User: How does a nanobody grip a surface where small hydrophobic side chains and exposed backbone lie among acids and bases? My target is a YCII-related domain-containing protein from Bacillales.

Target sequence: MLFMIIVKASKNSEAGNLPSQELREAMSTYNEELVKAGVRVMAKGLHPSSNGVRLSYPKPGEKPVVTDGPFSETNELIAGFILIDVKSREEAIEWAKRMPDPQGFGEGQIELRQVIEFPE

Starting nanobody: QVQLQESGGGLVQPGGSLRLSCAASGFTLSDYGMSWVRQAPGEGREWVSTIGVRIGVAYYADSVKGRFTIARDNVKNTLYLLMDSLKSDDTAVYYCARWEPGSPEYKYWGQGTQVTVSS

Backbone model:
């Protein structure tokens, strides 16, 4: 079963401010555990939304509306993700609970979502 | 009953190659993260490589990147470690291990196979 652990953006991550070295080292250790367990498929950080573009489809059948970043809804933005492959939803939740604070500053938030998979 | 049995170790010269095998029984290899872990004389266990659940993404310790390849044969239910460009520092007992879901540790280990690299 594939799950995505989504790290939400924060005011500090959008400004390019890193978490403490202690938190970054804890996150590095967490990633090593995912790797050794064989559950990590991919892990990537994203650039701040100032580098982003949003395409909105407000009218059916028409071309999208294009908006350049930065975007103001930081808690609805993504700073990074980890894609994991696990045996159960319960295992995915346990891995998500083990993640150290990915942002610091009292701003950390993650969301766990199951990935839709198609038969091969 | 879960069992893991390594084979394919031996004595090899520096720069040589070996292929280790780990026959698994009592479970399907692709359902679990499977690893190679080595232990040199008088040292702790060192993680070498992991092949991931189902999709099979491979990861390597920095000390073996570019020289070792982990592989899985789902038909034979067998894990492999292909070792190239062997160095004396690779001398160790090599274990295959299964990661236990929901735990921070390997629960099932093979008996180990000795790899000795000497000139």
């Amino acid at each position: 079963m594939l799950f995505m652990i989504i790290v939400k953006a924060s005011k500090n991550s959008e400004a390019g401010n890193l978490p403490s070295q202690e938190l970054r080292e804890a996150m590095s250790t967490y990633n090593e555990e995912l790797v050794k367990a064989g559950v990590r498929v991919m892990a990537k950080g994203l650039h701040p939304s100032s580098n982003g573009v949003r395409l909105s489809y407000p009218k059916p059948g028409e071309k999208p509306v294009v908006t350049d970043g930065p975007f103001s809804e930081t808690n609805e933005l993504i700073a990074g993700f980890i894609l994991i492959d696990v045996k159960s939803r319960e295992e995915a939740i346990e891995w998500a609970k083990r993640m150290p604070d990915p942002q610091g500053f009292g701003e950390g938030q993650i969301e766990l979502r199951q990935v839709i998979e198609f038969p091969e | 009953q879960v069992q893991l049995q390594e084979s394919g170790g031996g004595l090899v010269q520096p720069g040589g190659s070996l292929r280790l095998s780990c026959a698994a029984s009592g479970f399907t290899l692709s359902d679990y993260g499977m690893s190679w872990v080595r232990q040199a004389p008088g040292e702790g266990r060192e993680w070498v490589s992991t092949i991931g659940v189902r999709i099979g993404v491979a990861y390597y310790a920095d000390s073996v990147k570019g020289r070792f390849t982990i592989a899985r044969d789902n038909v034979k239910n067998t894990l492999y470690l292909l070792m190239d460009s062997l160095k004396s520092d690779d001398t160790a007992v090599y274990y295959c291990a299964r990661w236990e879901p929901g735990s921070p540790e390997y629960k099932y280990w093979g008996q180990g196979t000795q790899v000795t690299v000497s000139s």

Reply: It has to cover the nonpolar parts while leaving polar groups access to water or a partner. Here the target presents a helix carrying Val35, Lys36 and Ala37, a loop from Gly38 to Arg40, and strand residues Leu2, Val41 and Asp85. The structures and binding changes I describe are predicted, not measured.

User: Take the starting nanobody as the reference. Could editing its Val53 to Arg and Tyr59 to Phe weaken the interaction?

Reply: Unlikely; the pair is predicted to strengthen it. Both sit in CDR2. Arg53 keeps valine's backbone hydrogen bond to target Gly38, and adds a salt bridge to target Asp85 and a hydrogen bond to the backbone of target Val86, though it nears the like charge of target Lys87. Phe59 still rests on target Val35 and Arg40 but loses the hydrogen bond to the latter's backbone. Arginine's reach may explain the gain, but neither edit is isolated. This mutant becomes the reference.

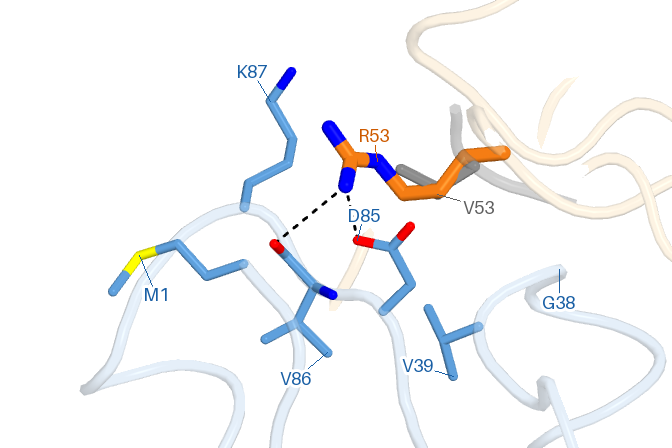
Binder Val53 to Arg near target Gly38, Asp85, Val86 and Lys87, with the old side chain gray, the new one orange and target residues blue. Each close-up shows one of several predicted models, with close polar atoms joined by dashes; some don't hold up in repeat predictions, and the text doesn't count them.

User: Is the Gly33 to Ser mutant likely to gain or lose affinity?

Reply: It is predicted to lose a great deal. This CDR1 glycine only grazes target Ala37 and Gly38, and serine leaves the binder without a reliable pose. There may be no room for a side chain, so glycine stays.

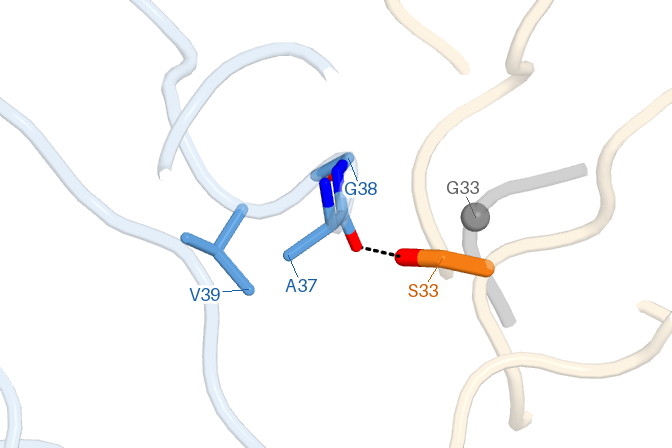
Binder Gly33 to Ser beside target Ala37, Gly38 and Val39.

User: Would ordering Arg53 to Ser with Ile55 to Thr give me a better binder?

Reply: No, a far worse one is expected. In the reference, Arg53 pairs with target Asp85, and Ile55 lies against target Leu2 and Val41. The mutant cannot be placed with confidence. Smaller polar residues plausibly sacrifice both charge pairing and hydrophobic cover, and neither edit is kept.

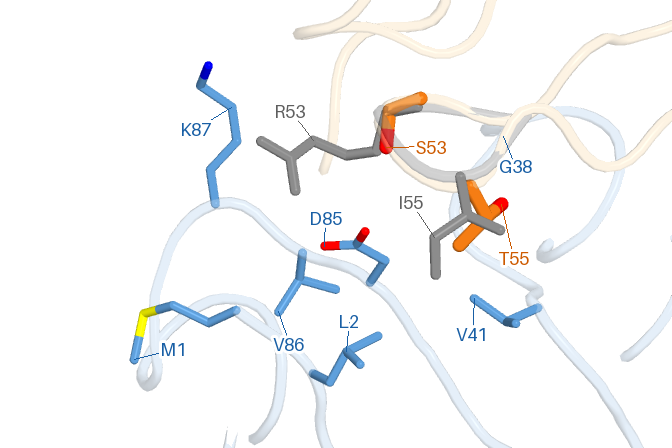
Binder Arg53 to Ser and Ile55 to Thr, laid onto the reference pose near target Leu2, Val41 and Asp85.

User: Would it bind better or worse after Phe59 to Tyr and Trp99 to Arg?

Reply: Much worse, by prediction, with no dependable pose, so both are dropped. In the reference, Trp99 of CDR3 covers target Lys36 and Ala37; arginine would replace that broad ring with a positive charge near a lysine. Tyr59 already fits against target Val35 and Arg40 in the starting design, so suspicion falls on Arg99, without proof.

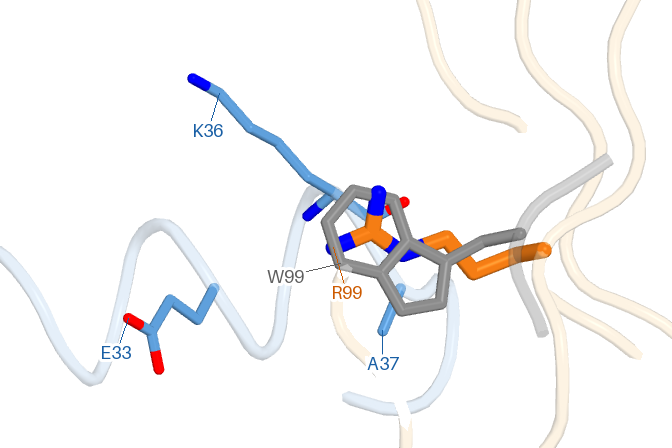
Binder Trp99 to Arg beside target Glu33, Lys36 and Ala37.

User: What happens to binding in the Pro104 to Ser mutant?

Reply: It is predicted to go up. The CDR3 proline has no lasting target contact, whereas serine hydrogen-bonds to target Arg98, as the backbone of binder Ser103 now does too. Binder Thr50 gains contact with target Val35, while binder Tyr32 and Pro101 leave target Lys87 and Glu91, respectively. Removing proline's constraint may let the loop settle differently. Ser104 joins the reference.

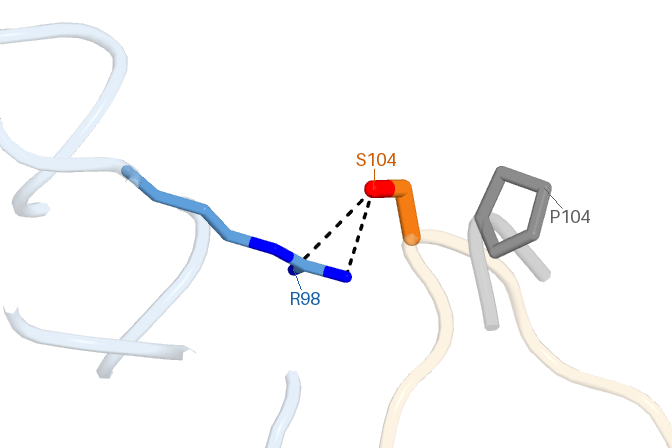
Binder Pro104 to Ser beside target Arg98.

User: Could Gly33 to Tyr with Thr50 to Asp weaken the interaction?

Reply: Yes, it is expected to weaken it severely, and no trustworthy pose emerges. Tyrosine may crowd target Ala37 and Gly38, while aspartate puts a charge, costly to strip of water, where CDR2's Thr50 meets target Val35 and Lys36. Either could be responsible, and the reference stands.

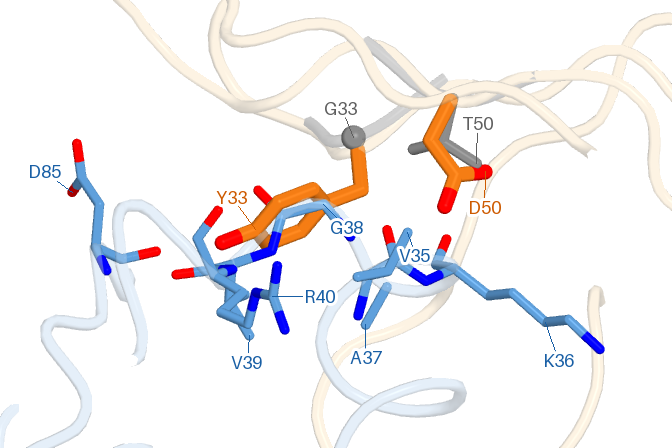
Binder Gly33 to Tyr and Thr50 to Asp, laid onto the reference pose near target Val35, Lys36, Ala37 and Gly38.

User: Assess whether Met34 to Val is likely to gain or lose affinity.

Reply: Likely to gain, according to the prediction. The CDR1 methionine makes no steady contact and valine merely brushes target Lys36, so the effect looks indirect, perhaps through packing beneath the loop. Binder Gly33 gains a backbone hydrogen bond with target Ala37. Binder Arg53 gives up its bonds to target Asp85 and Val86, instead lying against target Gly38 and pairing with target Glu91. Val34 is carried forward.

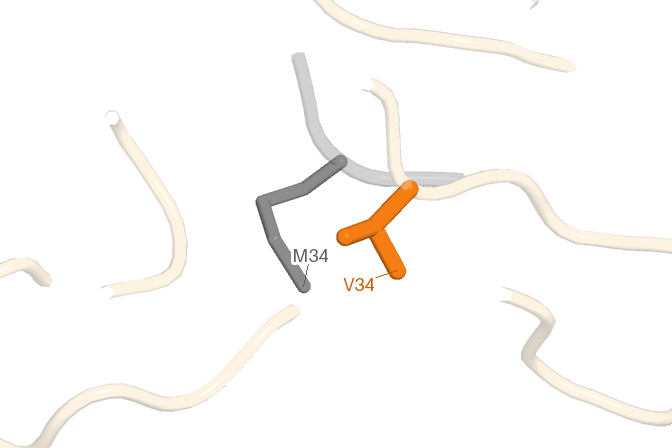
Binder Met34 to Val, with no target residue close enough to be drawn.

User: Would Ile55 to Thr with Phe59 to Leu give me a better binder than I have now?

Reply: No, the predicted binding is far worse. Position 55 still meets target Asp85 but loses target Leu2, and position 59 keeps target Val35 but loses target Arg40. Both replacements offer less nonpolar surface, which probably thins the packing. The reference is unchanged.

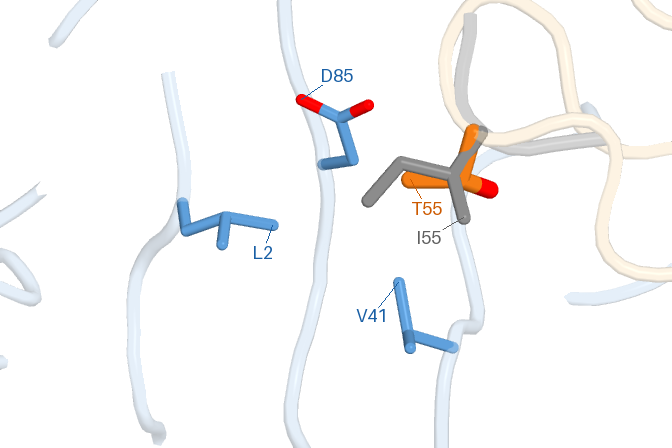
Binder Ile55 to Thr near target Leu2, Val41 and Asp85.

User: Would binding be better or worse after Ile55 to Met?

Reply: Neither; it is expected to be similar. Methionine retains the contacts with target Leu2 and Asp85 and reaches target Val41, as does binder Val57. Another sizeable hydrophobic residue seems to serve equally well, but the extra contact brings no clear benefit, so Ile55 stays.

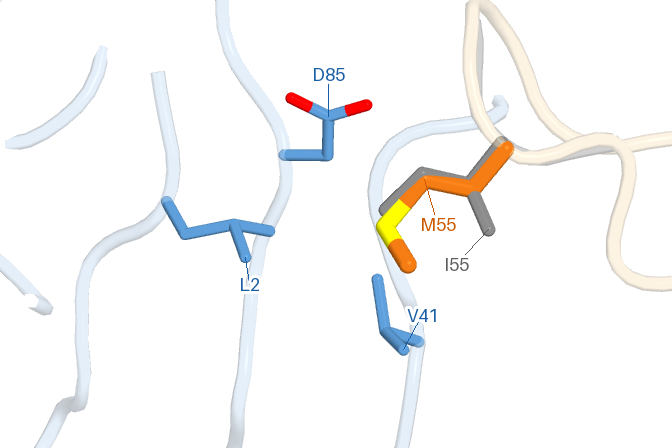
Binder Ile55 to Met near target Leu2, Val41 and Asp85.

User: What happens to binding with Phe59 to Ser?

Reply: It is predicted to go down. The ring spans target Val35 and Arg40, whereas serine scarcely reaches the valine. Binder Gly33 also loses its bond to target Ala37. Binder Ser35 gains a hydrogen bond to the backbone of target Lys36, and binder Arg53 regains target Asp85, apparently without making up for the ring. Phe59 stays.

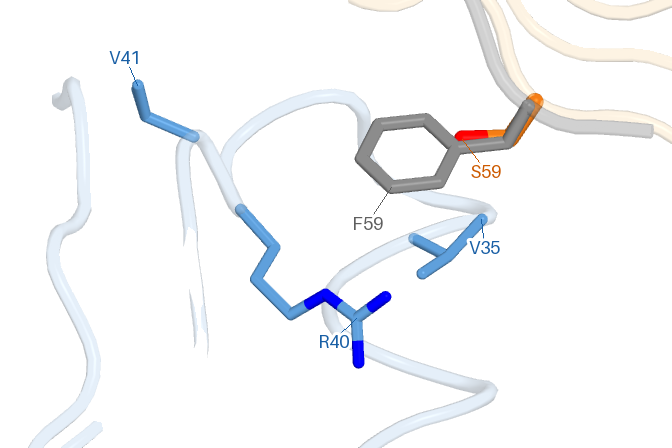
Binder Phe59 to Ser beside target Val35, Arg40 and Val41.

User: Could Gly52 to Phe with Phe59 to Gln weaken the interaction?

Reply: Yes, a large loss is predicted, with no convincing pose. Gly52 in CDR2 lightly touches target Gly38, where a ring may not fit, and glutamine removes the aromatic face over target Val35 and Arg40. Their effects cannot be separated, and both are set aside.

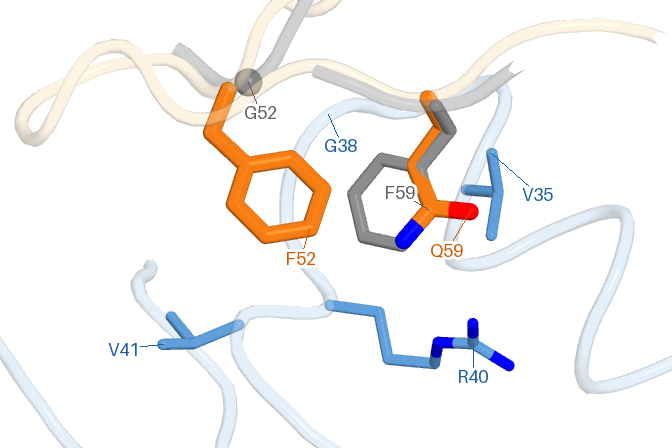
Binder Gly52 to Phe and Phe59 to Gln near target Val35, Gly38 and Arg40.

User: Is Thr50 to Trp with Ser104 to Glu likely to gain or lose affinity?

Reply: It is expected to lose heavily. Trp50 still meets target Val35 and Lys36, and Glu104 trades serine's hydrogen bonds with target Glu33 and Arg98 for a salt bridge to that arginine. However, the pose shifts: binder Gly33 loses its bond to target Ala37 and framework Trp47 leaves target Lys36, while binder Arg53 returns to target Asp85. Tryptophan's bulk may displace the binder, though glutamate could contribute. Neither is kept.

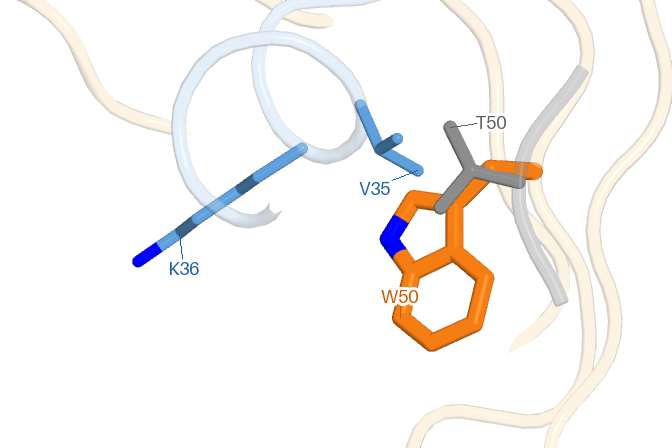
Binder Thr50 to Trp beside target Val35 and Lys36.

User: Would ordering Asp31 to Gln give me a better binder?

Reply: No, an equivalent one is predicted. Asp31 in CDR1 forms a salt bridge with target Lys87; glutamine has no persistent contact, while binder Val57 picks up target Val41. The bridge may be worth little, as is common where water competes for the charges. The reference keeps Asp31.

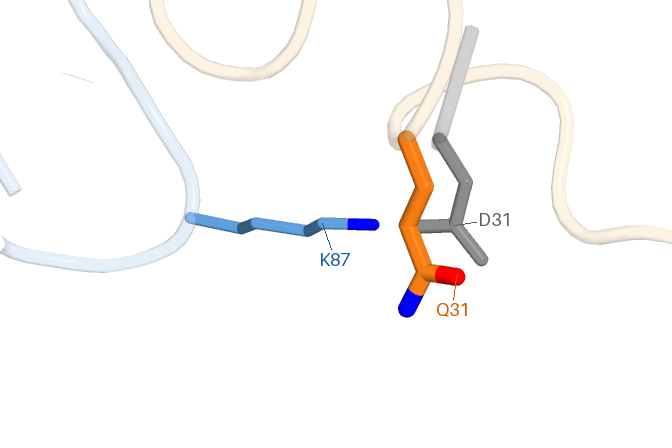
Binder Asp31 to Gln near target Lys87.

User: Would it bind better or worse after Gly52 to Asn and Arg54 to Tyr?

Reply: Worse, as modelled. Asn52 hydrogen-bonds to the backbone of target Gly38, and Tyr54 lies along target Asp85, Val86 and Lys87. But arginine's salt bridges to target Asp85 and Glu117 disappear, and binder Ile55 moves its packing from target Leu2 and Asp85 to target Val41. The lost charge pairing may outweigh the gains, though neither edit is seen alone. Both are dropped.

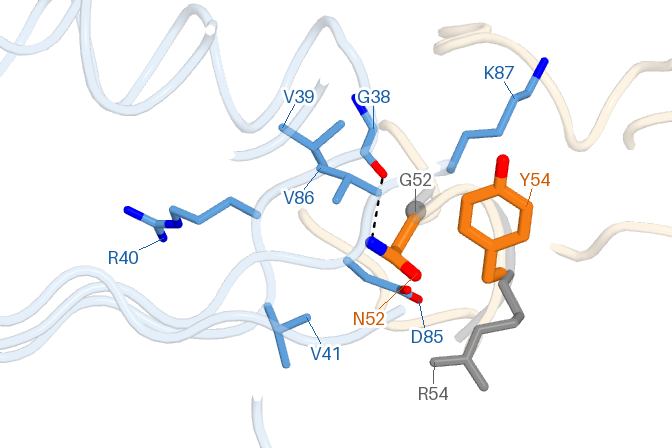
Binder Arg54 to Tyr and Gly52 to Asn near target Gly38, Asp85, Val86 and Lys87.

User: What happens to binding in the Ser103 to Gly mutant?

Reply: It is expected to stay put. This CDR3 position hydrogen-bonds to target Arg98 through its backbone, and glycine does the same, suggesting that the side chain matters little. Ser103 remains in the reference.

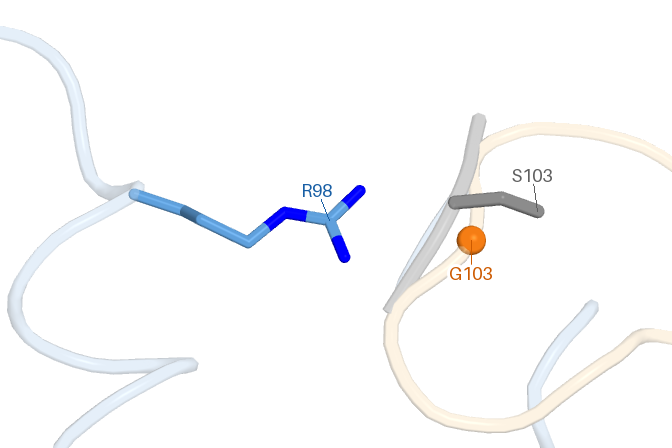
Binder Ser103 to Gly beside target Arg98.

User: Could Thr50 to Ile weaken the interaction?

Reply: Yes, it is predicted to weaken it. Both residues sit against target Val35 and Lys36, and the backbone of binder Ile55 even gains a hydrogen bond to target Asp85. The contacts do not explain the loss. Thr50 stays.

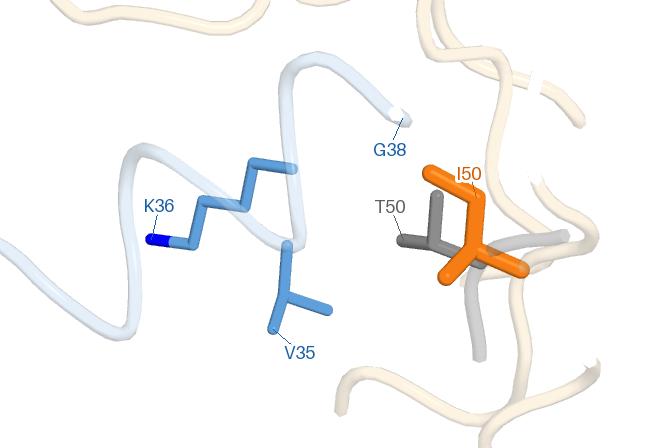
Binder Thr50 to Ile near target Val35, Lys36 and Gly38.

User: Assess whether Gly33 to Gln is likely to gain or lose affinity.

Reply: A steep loss is predicted, and the binder's placement becomes uncertain. In the reference, Gly33 bonds backbone to backbone with target Ala37, a close approach that glutamine would probably obstruct. The edit is not kept.

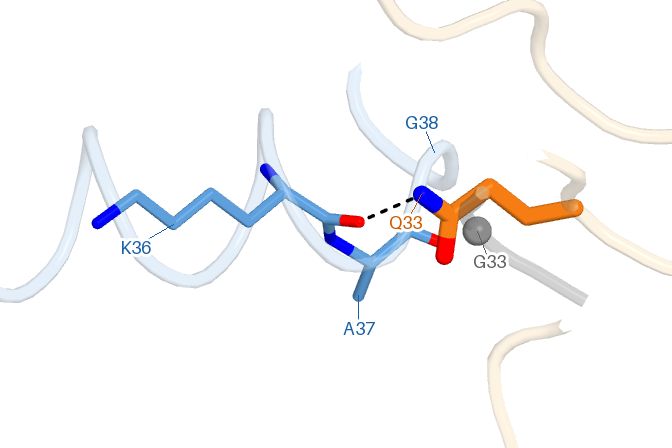
Binder Gly33 to Gln beside target Lys36, Ala37 and Gly38.

User: Would Tyr32 to Phe with Gly33 to Ala give me a better binder?

Reply: No, a far worse one by prediction, with no reliable pose. Tyr32 in CDR1 only skims target Ala37, and phenylalanine removes just its hydroxyl. Alanine adds a methyl where the two backbones meet. Given the other mutants at binder position 33, that is the likelier cause, although this pair cannot establish it. Neither is carried forward.

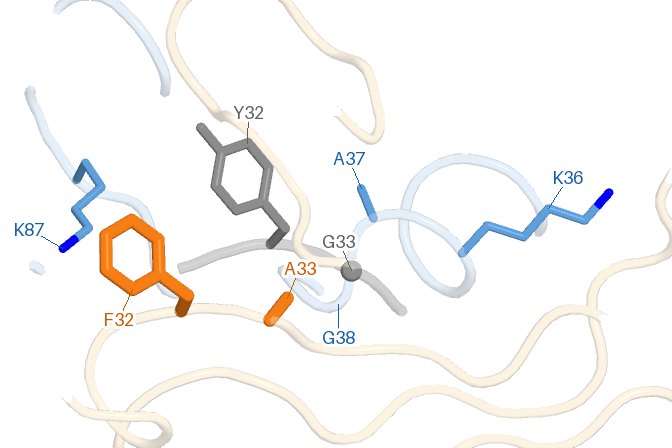
Binder Gly33 to Ala and Tyr32 to Phe near target Lys36, Ala37, Gly38 and Lys87.

User: Which design is best overall?

Reply: The one carrying Met34 to Val, Val53 to Arg, Tyr59 to Phe and Pro104 to Ser. Its predicted binding is far better than that of the starting nanobody, and its interface is modelled with confidence.

Final sequence: QVQLQESGGGLVQPGGSLRLSCAASGFTLSDYGVSWVRQAPGEGREWVSTIGRRIGVAFYADSVKGRFTIARDNVKNTLYLLMDSLKSDDTAVYYCARWEPGSSEYKYWGQGTQVTVSS

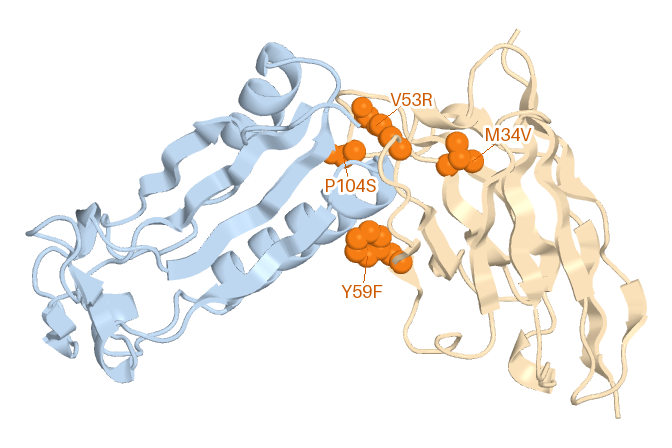
The whole final complex, with the target pale blue, the binder pale orange and side chains that differ from the start as orange spheres.

User: What does this target want from a binder?

Reply: The predictions favor a close backbone fit against target Ala37 and Gly38, with glycine at binder position 33 and valine beside it at 34. Glycine is also the safer choice at binder position 52, although its replacements appear only in pairs.

Around that fit, they favor nonpolar cover from the binder: Phe59 over target Val35 and Arg40, isoleucine or methionine at 55 against target Leu2, and probably Trp99 over target Lys36 and Ala37. At binder position 50, threonine does better than isoleucine.

The favored polar partners are binder Arg54 for target Asp85 and Glu117, binder Arg53 for target Glu91, and binder Ser104 for target Glu33 and Arg98, though the evidence for both binder arginines comes from paired edits. Binder positions 31 and 103 look more forgiving.

The predictions argue against any side chain at binder position 33, bulk or charge at 50, small polar residues at 55 or 59, and giving up the CDR2 arginines.